Side-chain swaps in a nanobody against a Moranbacteria RNA-binding protein

Let us begin with an arginine. It stood on a helical face of our target, an RNA-binding protein from Candidatus Moranbacteria, with a histidine one turn before it and a glutamate one turn after. All the structures and outcomes that follow were predicted by computer, and none was tested at the bench.

The target sequence was: MRTLKELLPKKNHPRAEALDEKTVFHIAKRIIVEEYGVRGGENIIPVLYRDKKLFLSPRSSLWASEILLQRESLCKRINGTLGTEAVQEIKMSRQ

The starting binder, a nanobody, was: DVQLVESGGGLVQAGGSLRLSCAASGFIFGVLWPYWGRQAPGKGREWVSDITGDGGSTYYASSVKGRFTISRDNAKNTLYLQMNNLKPEDTALYYCVKVEDRGRGAATVWGQGTQVTVSS

Predicted structure:
Amino acid sequence: MRTLKELLPKKNHPRAEALDEKTVFHIAKRIIVEEYGVRGGENIIPVLYRDKKLFLSPRSSLWASEILLQRESLCKRINGTLGTEAVQEIKMSRQ
Amino acid sequence: DVQLVESGGGLVQAGGSLRLSCAASGFIFGVLWPYWGRQAPGKGREWVSDITGDGGSTYYASSVKGRFTISRDNAKNTLYLQMNNLKPEDTALYYCVKVEDRGRGAATVWGQGTQVTVSS
């Protein structure tokens, strides 16, 4: 007698479990504060985490330029802190 | 002029509990606050848990969520980590990390740590 699982088509790609958005935002903010100080944390706001993409909202074009310059470093530090490849891309969100 | 002193480590059997303390001197916990990290033998440093300055939100690494509880006592200027249901993989040097605002960025300062050893 077959189980229900054996009767269903196999899925060919395992899905990675999504990390808690609350935790990703908190660690991202901590890393931003470590890089830019309290002022950075007030001017670069995490706003969405979806599909391993972290969206940041800068308060000015100056802060947007800092994010563009440091995106790769920020990803590495956030992932290093979380212990996993939680963030594969940092994108900027329109305000 | 800021010092962080960790305590409460020791040897415990798997399934046991320990409570770590991090006493801070020379500053008041605030917006940039200490957090718990650990380093297992032969491995890199790992973030464990944070709490916000007002105590309103807590955050945990996935490996410890549900087993560890971070808290703070502002009157004693002390950060705590209650560790329950300890496992051999929790064996590490546990330290608190302070983040100091430098105006244009921040510096991290680590305590010397307290050893936790979990035997099977």

Numbering runs sequentially along each chain rather than by an antibody scheme, which makes our arginine R30. At the outset, binder D50 formed a salt bridge with it and binder Y35 lay against it, while the binder's framework residue W47 rested on target I27 and T81. Each mutant was compared with the working design, meaning the best one so far.

1. We start with Y59L+V99D. Binder Y59, in CDR2, lay across target K22, T23 and H26, and V99, in CDR3, rested on target E34. With these swaps, the binder was predicted to bind less tightly. No reliable arrangement of the complex emerged, but leucine may have covered less of the helix than the ring did, and aspartate may have repelled the target's glutamate.

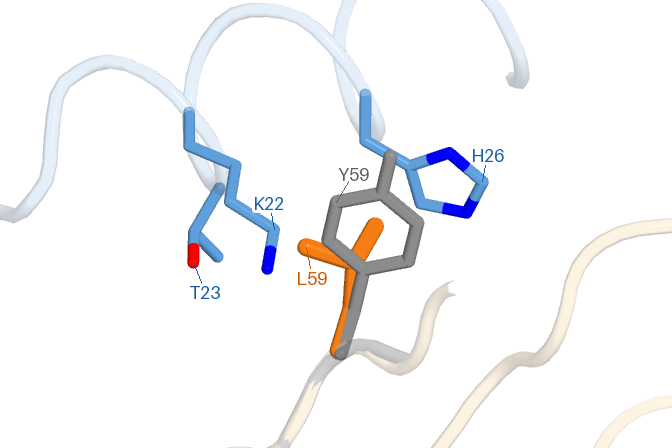
Y59L is shown beside target K22, T23 and H26, with the old side chain in gray, the new one in orange and the target's residues in blue. Dashes in these pictures mark polar contacts in a single prediction; some don't hold up in repeat predictions, and the text doesn't count them.

2. Y59S+V99Y changed the same two contacts, putting a small residue by target K22, T23 and H26 and a large one by target E34. This mutant was expected to bind worse. Its placement was uncertain. Serine probably left the helix exposed, and tyrosine may have been too bulky for the valine's space.

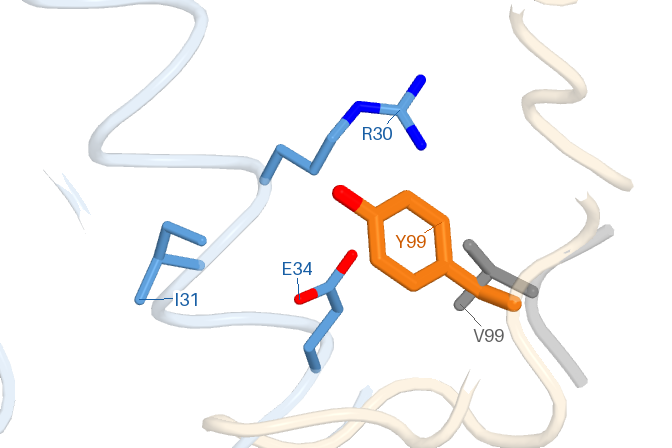
V99Y is shown with target R30, I31 and E34.

3. D50T+T108H took us to the arginine. Besides its salt bridge to target R30, binder D50 in CDR2 leaned on target H26 and hydrogen-bonded to it, whereas T108 in CDR3 only grazed target E34. Following these swaps, the modelled complex was less stable. The new contacts could not be assigned, but a neutral threonine cannot form a salt bridge, which was a likely cost.

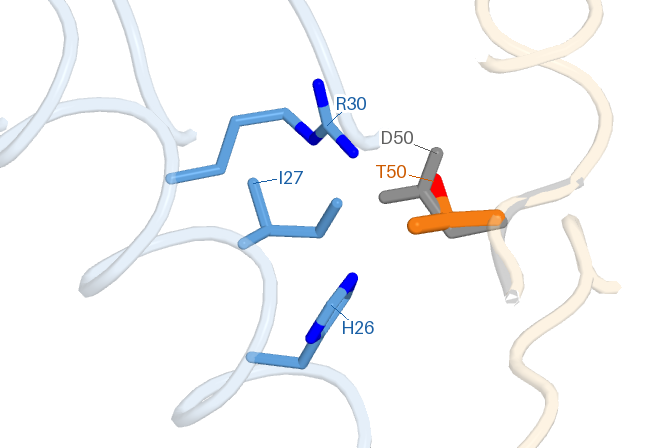
D50T is shown with target H26, I27 and R30.

4. In T58S+G105V, both old residues made only light contact: T58 in CDR2 with target K22, and G105 in CDR3 with the target stretch from V33 to G37. Relative to the working design, the pair made the predicted interaction weaker. There was no dependable structure to inspect, though a branched valine may have crowded the target or restricted a bend that glycine allowed.

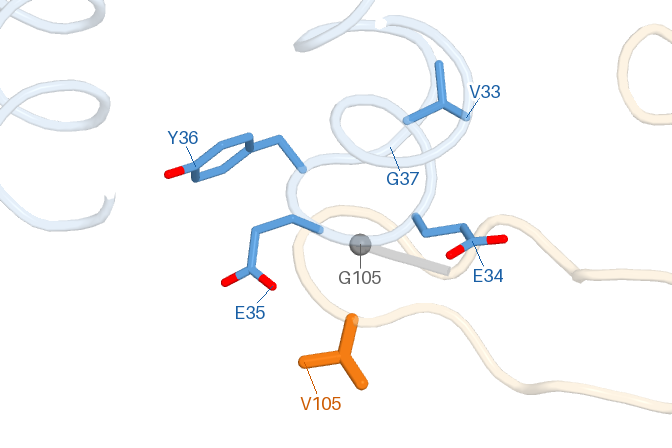
G105V is shown with target V33, E34, E35, Y36 and G37.

5. R104F+A106P lay wholly in CDR3. Binder R104 brushed target E35, Y36 and G37, while A106 sat against target E34 and shared a backbone-to-backbone hydrogen bond with it. The mutant showed poorer computed binding, and its position on the target was unresolved. Proline stiffens a loop and has no amide hydrogen to donate, so it may have disturbed that backbone pairing.

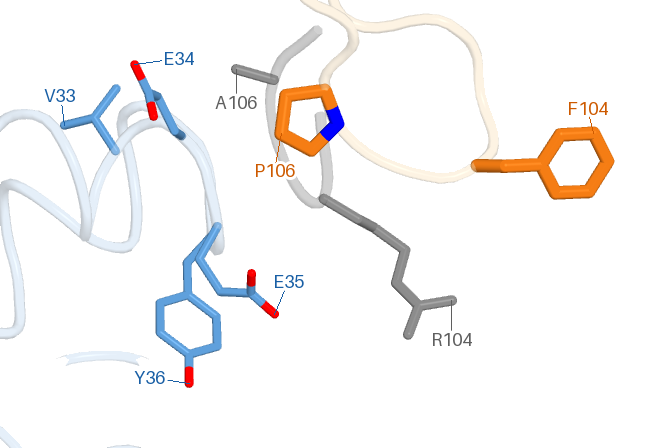
A106P and R104F are shown with target V33, E34, E35 and Y36.

6. P34E+A106L combined a swap at binder P34, a CDR1 residue with no lasting target contact, with another at the alanine bonded to target E34. Judged against the working design, this mutant's predicted hold was firmer, and both swaps were carried forward. The binder shifted on the target. Its L106 now lay on target V33 in place of the alanine's contacts, and binder W33 settled against target R30 and V33. The binder's new E34 made no steady contact. Better burial of the target's valine was a plausible gain, though removing the proline may also have helped the neighbouring tryptophan into position.

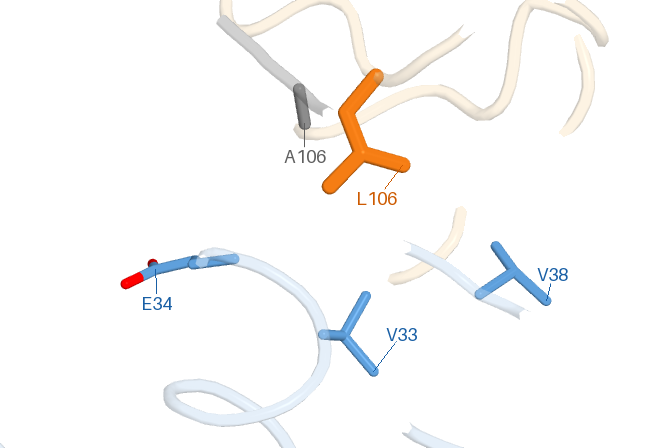
A106L is shown with target V33, E34 and V38.

7. Next came L32R+D50Y. Binder L32, in CDR1, now only skimmed target V33 and V38, while D50 still held target H26 and R30. With these swaps, the binder was predicted to bind far less tightly, and it could not be placed reliably. Tyrosine removed the arginine's charged partner, and the added positive charge was probably a poor match for two valines.

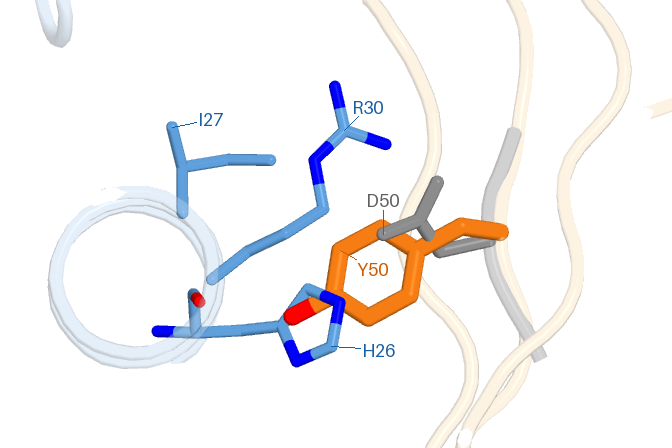
D50Y is shown with target H26, I27 and R30.

8. D50T+T52L altered two CDR2 residues near target H26: D50, bonded to it and to target R30, and T52, which hardly reached it. The mutant was expected to bind much worse. Its contacts were unclear, but the loss of the carboxylate was again a suspect, perhaps with crowding from the leucine.

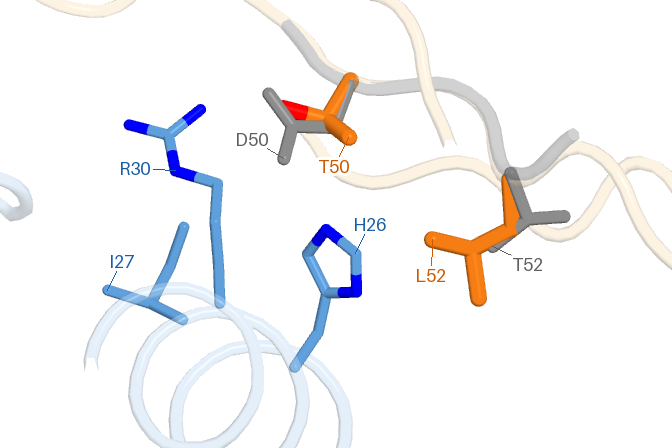
D50T and T52L are shown with target H26, I27 and R30.

9. W33Y+A107G replaced the CDR1 tryptophan lying on target R30 and V33, along with a CDR3 alanine that had no steady contact. Following these swaps, the computed complex was less stable. The binder moved, so that Y33 met target T23, I27, T81 and L82, and G107 just reached target A16. The smaller ring may have been unable to hold the tryptophan's place, and its new contacts apparently did not compensate.

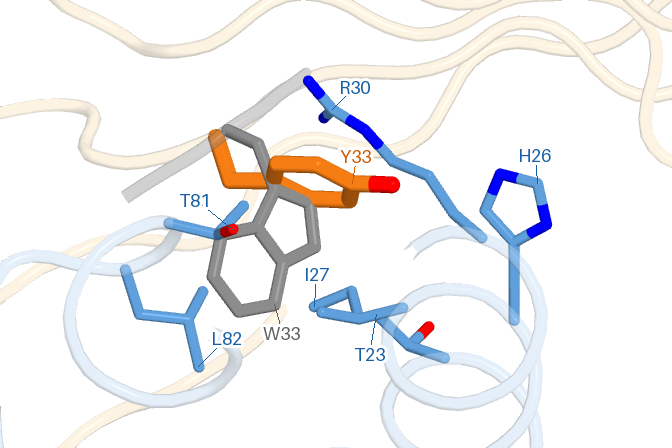
W33Y is shown with target T23, H26, I27, R30, T81 and L82.

10. L32W+D50T enlarged the leucine that skimmed target V33 and V38 and replaced the aspartate bonded to target H26 and R30. Relative to the working design, this made the modelled interaction far weaker, with no trustworthy geometry. D50T had now fared poorly with three different partners, which pointed toward the aspartate's importance without isolating it.

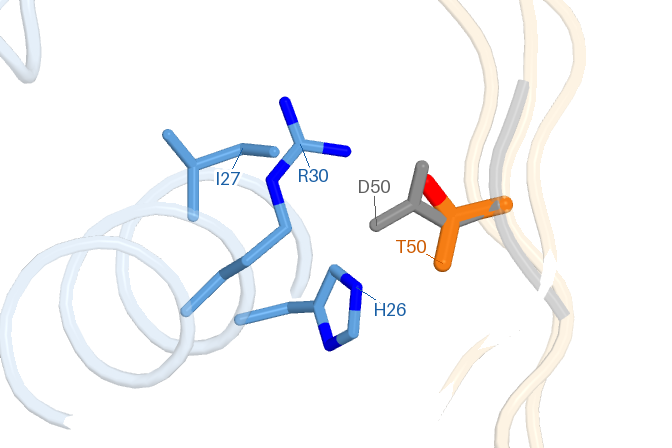
D50T is shown beside target H26, I27 and R30.

11. W33E+L106Y changed two binder residues resting on target V33, of which W33 also covered target R30. The mutant showed much poorer predicted binding, and its contacts could not be established. A glutamate near an arginine might sound attractive, but it probably could not replace the indole's broad surface. Tyrosine may also have fitted the leucine's place badly.

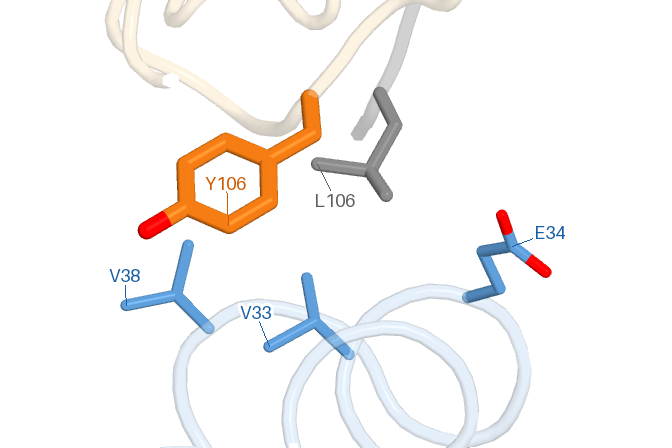
L106Y is shown with target V33, E34 and V38.

12. Y35D+Y59N exchanged two binder tyrosines, Y35 in CDR1 against target R30 and Y59 against target K22 and H26. Judged against the working design, the mutant's computed hold was far looser. No clear binding arrangement was found. Short polar side chains presumably could not cover the surfaces that the two rings had covered.

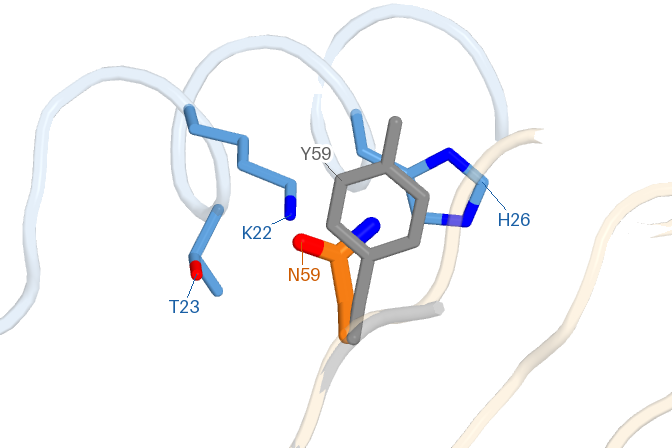
Y59N is shown with target K22, T23 and H26.

13. W33E+D50Y traded a ring for an acid and an acid for a ring around target R30. Binder W33 had also touched target V33, and D50 target H26. With these swaps, the binder was predicted to bind far less tightly. The geometry was uncertain, but the result suggested that the ring and the charge each suited their own position.

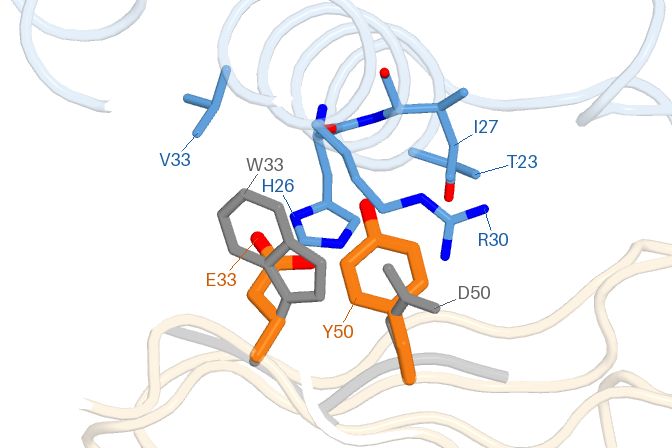
D50Y and W33E are shown with target T23, H26, I27, R30 and V33.

14. G30N+S57G removed a glycine from CDR1 and added one to CDR2, at positions without steady target contact. This mutant was expected to bind better, and it became the working design. Neither new residue engaged the target, although binder W47 gained a contact with target L82. Altered loop shape may have contributed, but direct contacts at the swapped positions did not explain the gain.

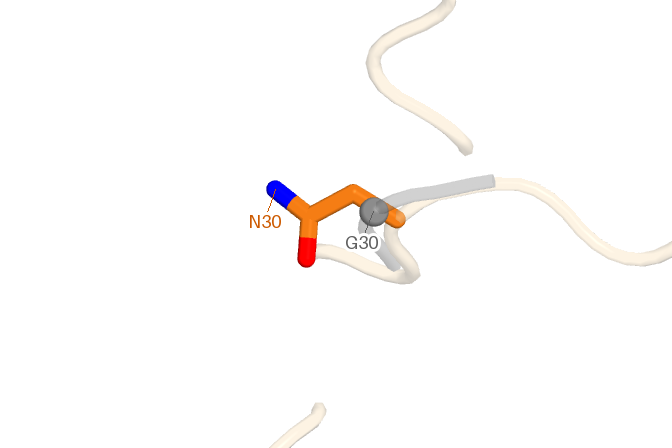
G30N is shown with no target residue close enough to be drawn.

15. W33D+D101V replaced the tryptophan on target R30 and V33 and the CDR3 aspartate that leaned on target V38. Following these swaps, the modelled complex was far less stable and had no well-defined arrangement. As with glutamate earlier, an acid probably could not stand in for the large ring, though D101V may have shared the blame.

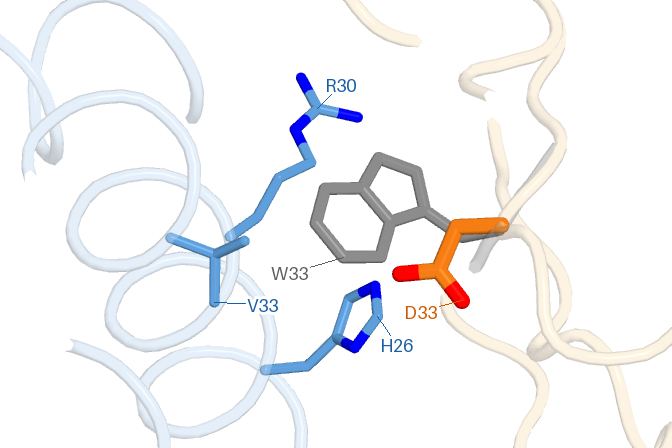
W33D is shown with target H26, R30 and V33.

16. G55D+A107G involved one CDR2 and one CDR3 residue, neither in regular contact with the target. Relative to the working design, the pair made the predicted interaction stronger, and both were kept. The new residues made no steady contact either, but binder L32 closed onto target V38 and binder W33 reached target E34, so the effect was probably indirect. A107G's presence here also hinted that W33Y had been the problem in mutant 9.

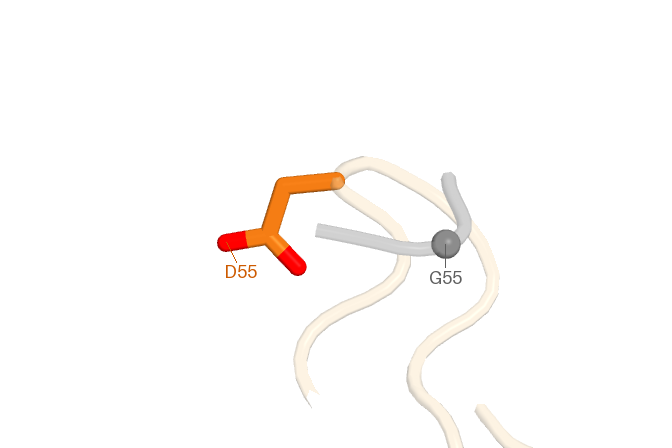
G55D is shown with no target residue near enough to be drawn.

17. Y59F+L106F introduced two phenylalanines, where binder Y59 had touched target K22 and H26 and L106 had touched target V33 and E34. The mutant showed much poorer computed binding. F59 lay on target K22, T23 and H26, but F106 moved to target G37. Binder W33 lost target E34, D101 lost target V38, and T58 lost a backbone hydrogen bond to target K22. The larger residue at 106 may have unsettled the interface, although the missing hydroxyl at 59 could also have mattered.

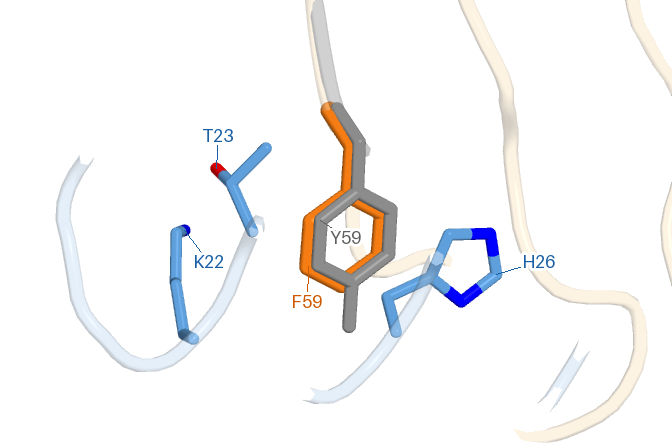
Y59F is shown with target K22, T23 and H26.

The best design overall was therefore mutant 16, carrying G30N+P34E+G55D+S57G+A106L+A107G. It was predicted to bind far better than the starting nanobody, and its interface was modelled with confidence.

Its sequence was: DVQLVESGGGLVQAGGSLRLSCAASGFIFNVLWEYWGRQAPGKGREWVSDITGDDGGTYYASSVKGRFTISRDNAKNTLYLQMNNLKPEDTALYYCVKVEDRGRGLGTVWGQGTQVTVSS

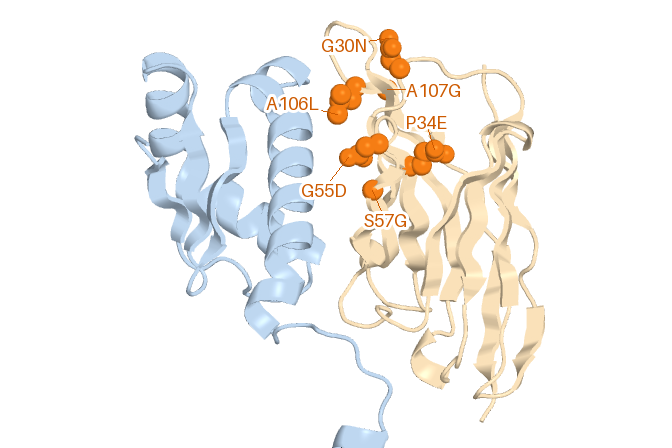
The whole final complex is shown with the target in pale blue, the binder in pale orange and the side chains that differ from the start as orange spheres.

So what did this target want from a binder? The swaps always came in pairs, so preferences at single positions remain inferences. Around target R30, the predictions favored one acid flanked by aromatic rings. Binder D50 supplied the salt bridge and a hydrogen bond to target H26, while Y35 and W33 covered the arginine, the tryptophan extending to target V33 and E34.

At one end of the site, the favored design kept binder Y59 on target K22 and H26, a backbone hydrogen bond between binder T58 and target K22, and binder W47, which was never varied, on target T23, I27 and T81. At the other, it placed a medium-sized aliphatic residue, L106, on target V33 and E34, with binder L32 and D101 against target V38. The predictions also favored certain loop swaps outside the contact surface. They went against mutants that removed the binder's acid at 50, replaced its rings at 33, 35 or 59, or put proline or an aromatic residue at 106.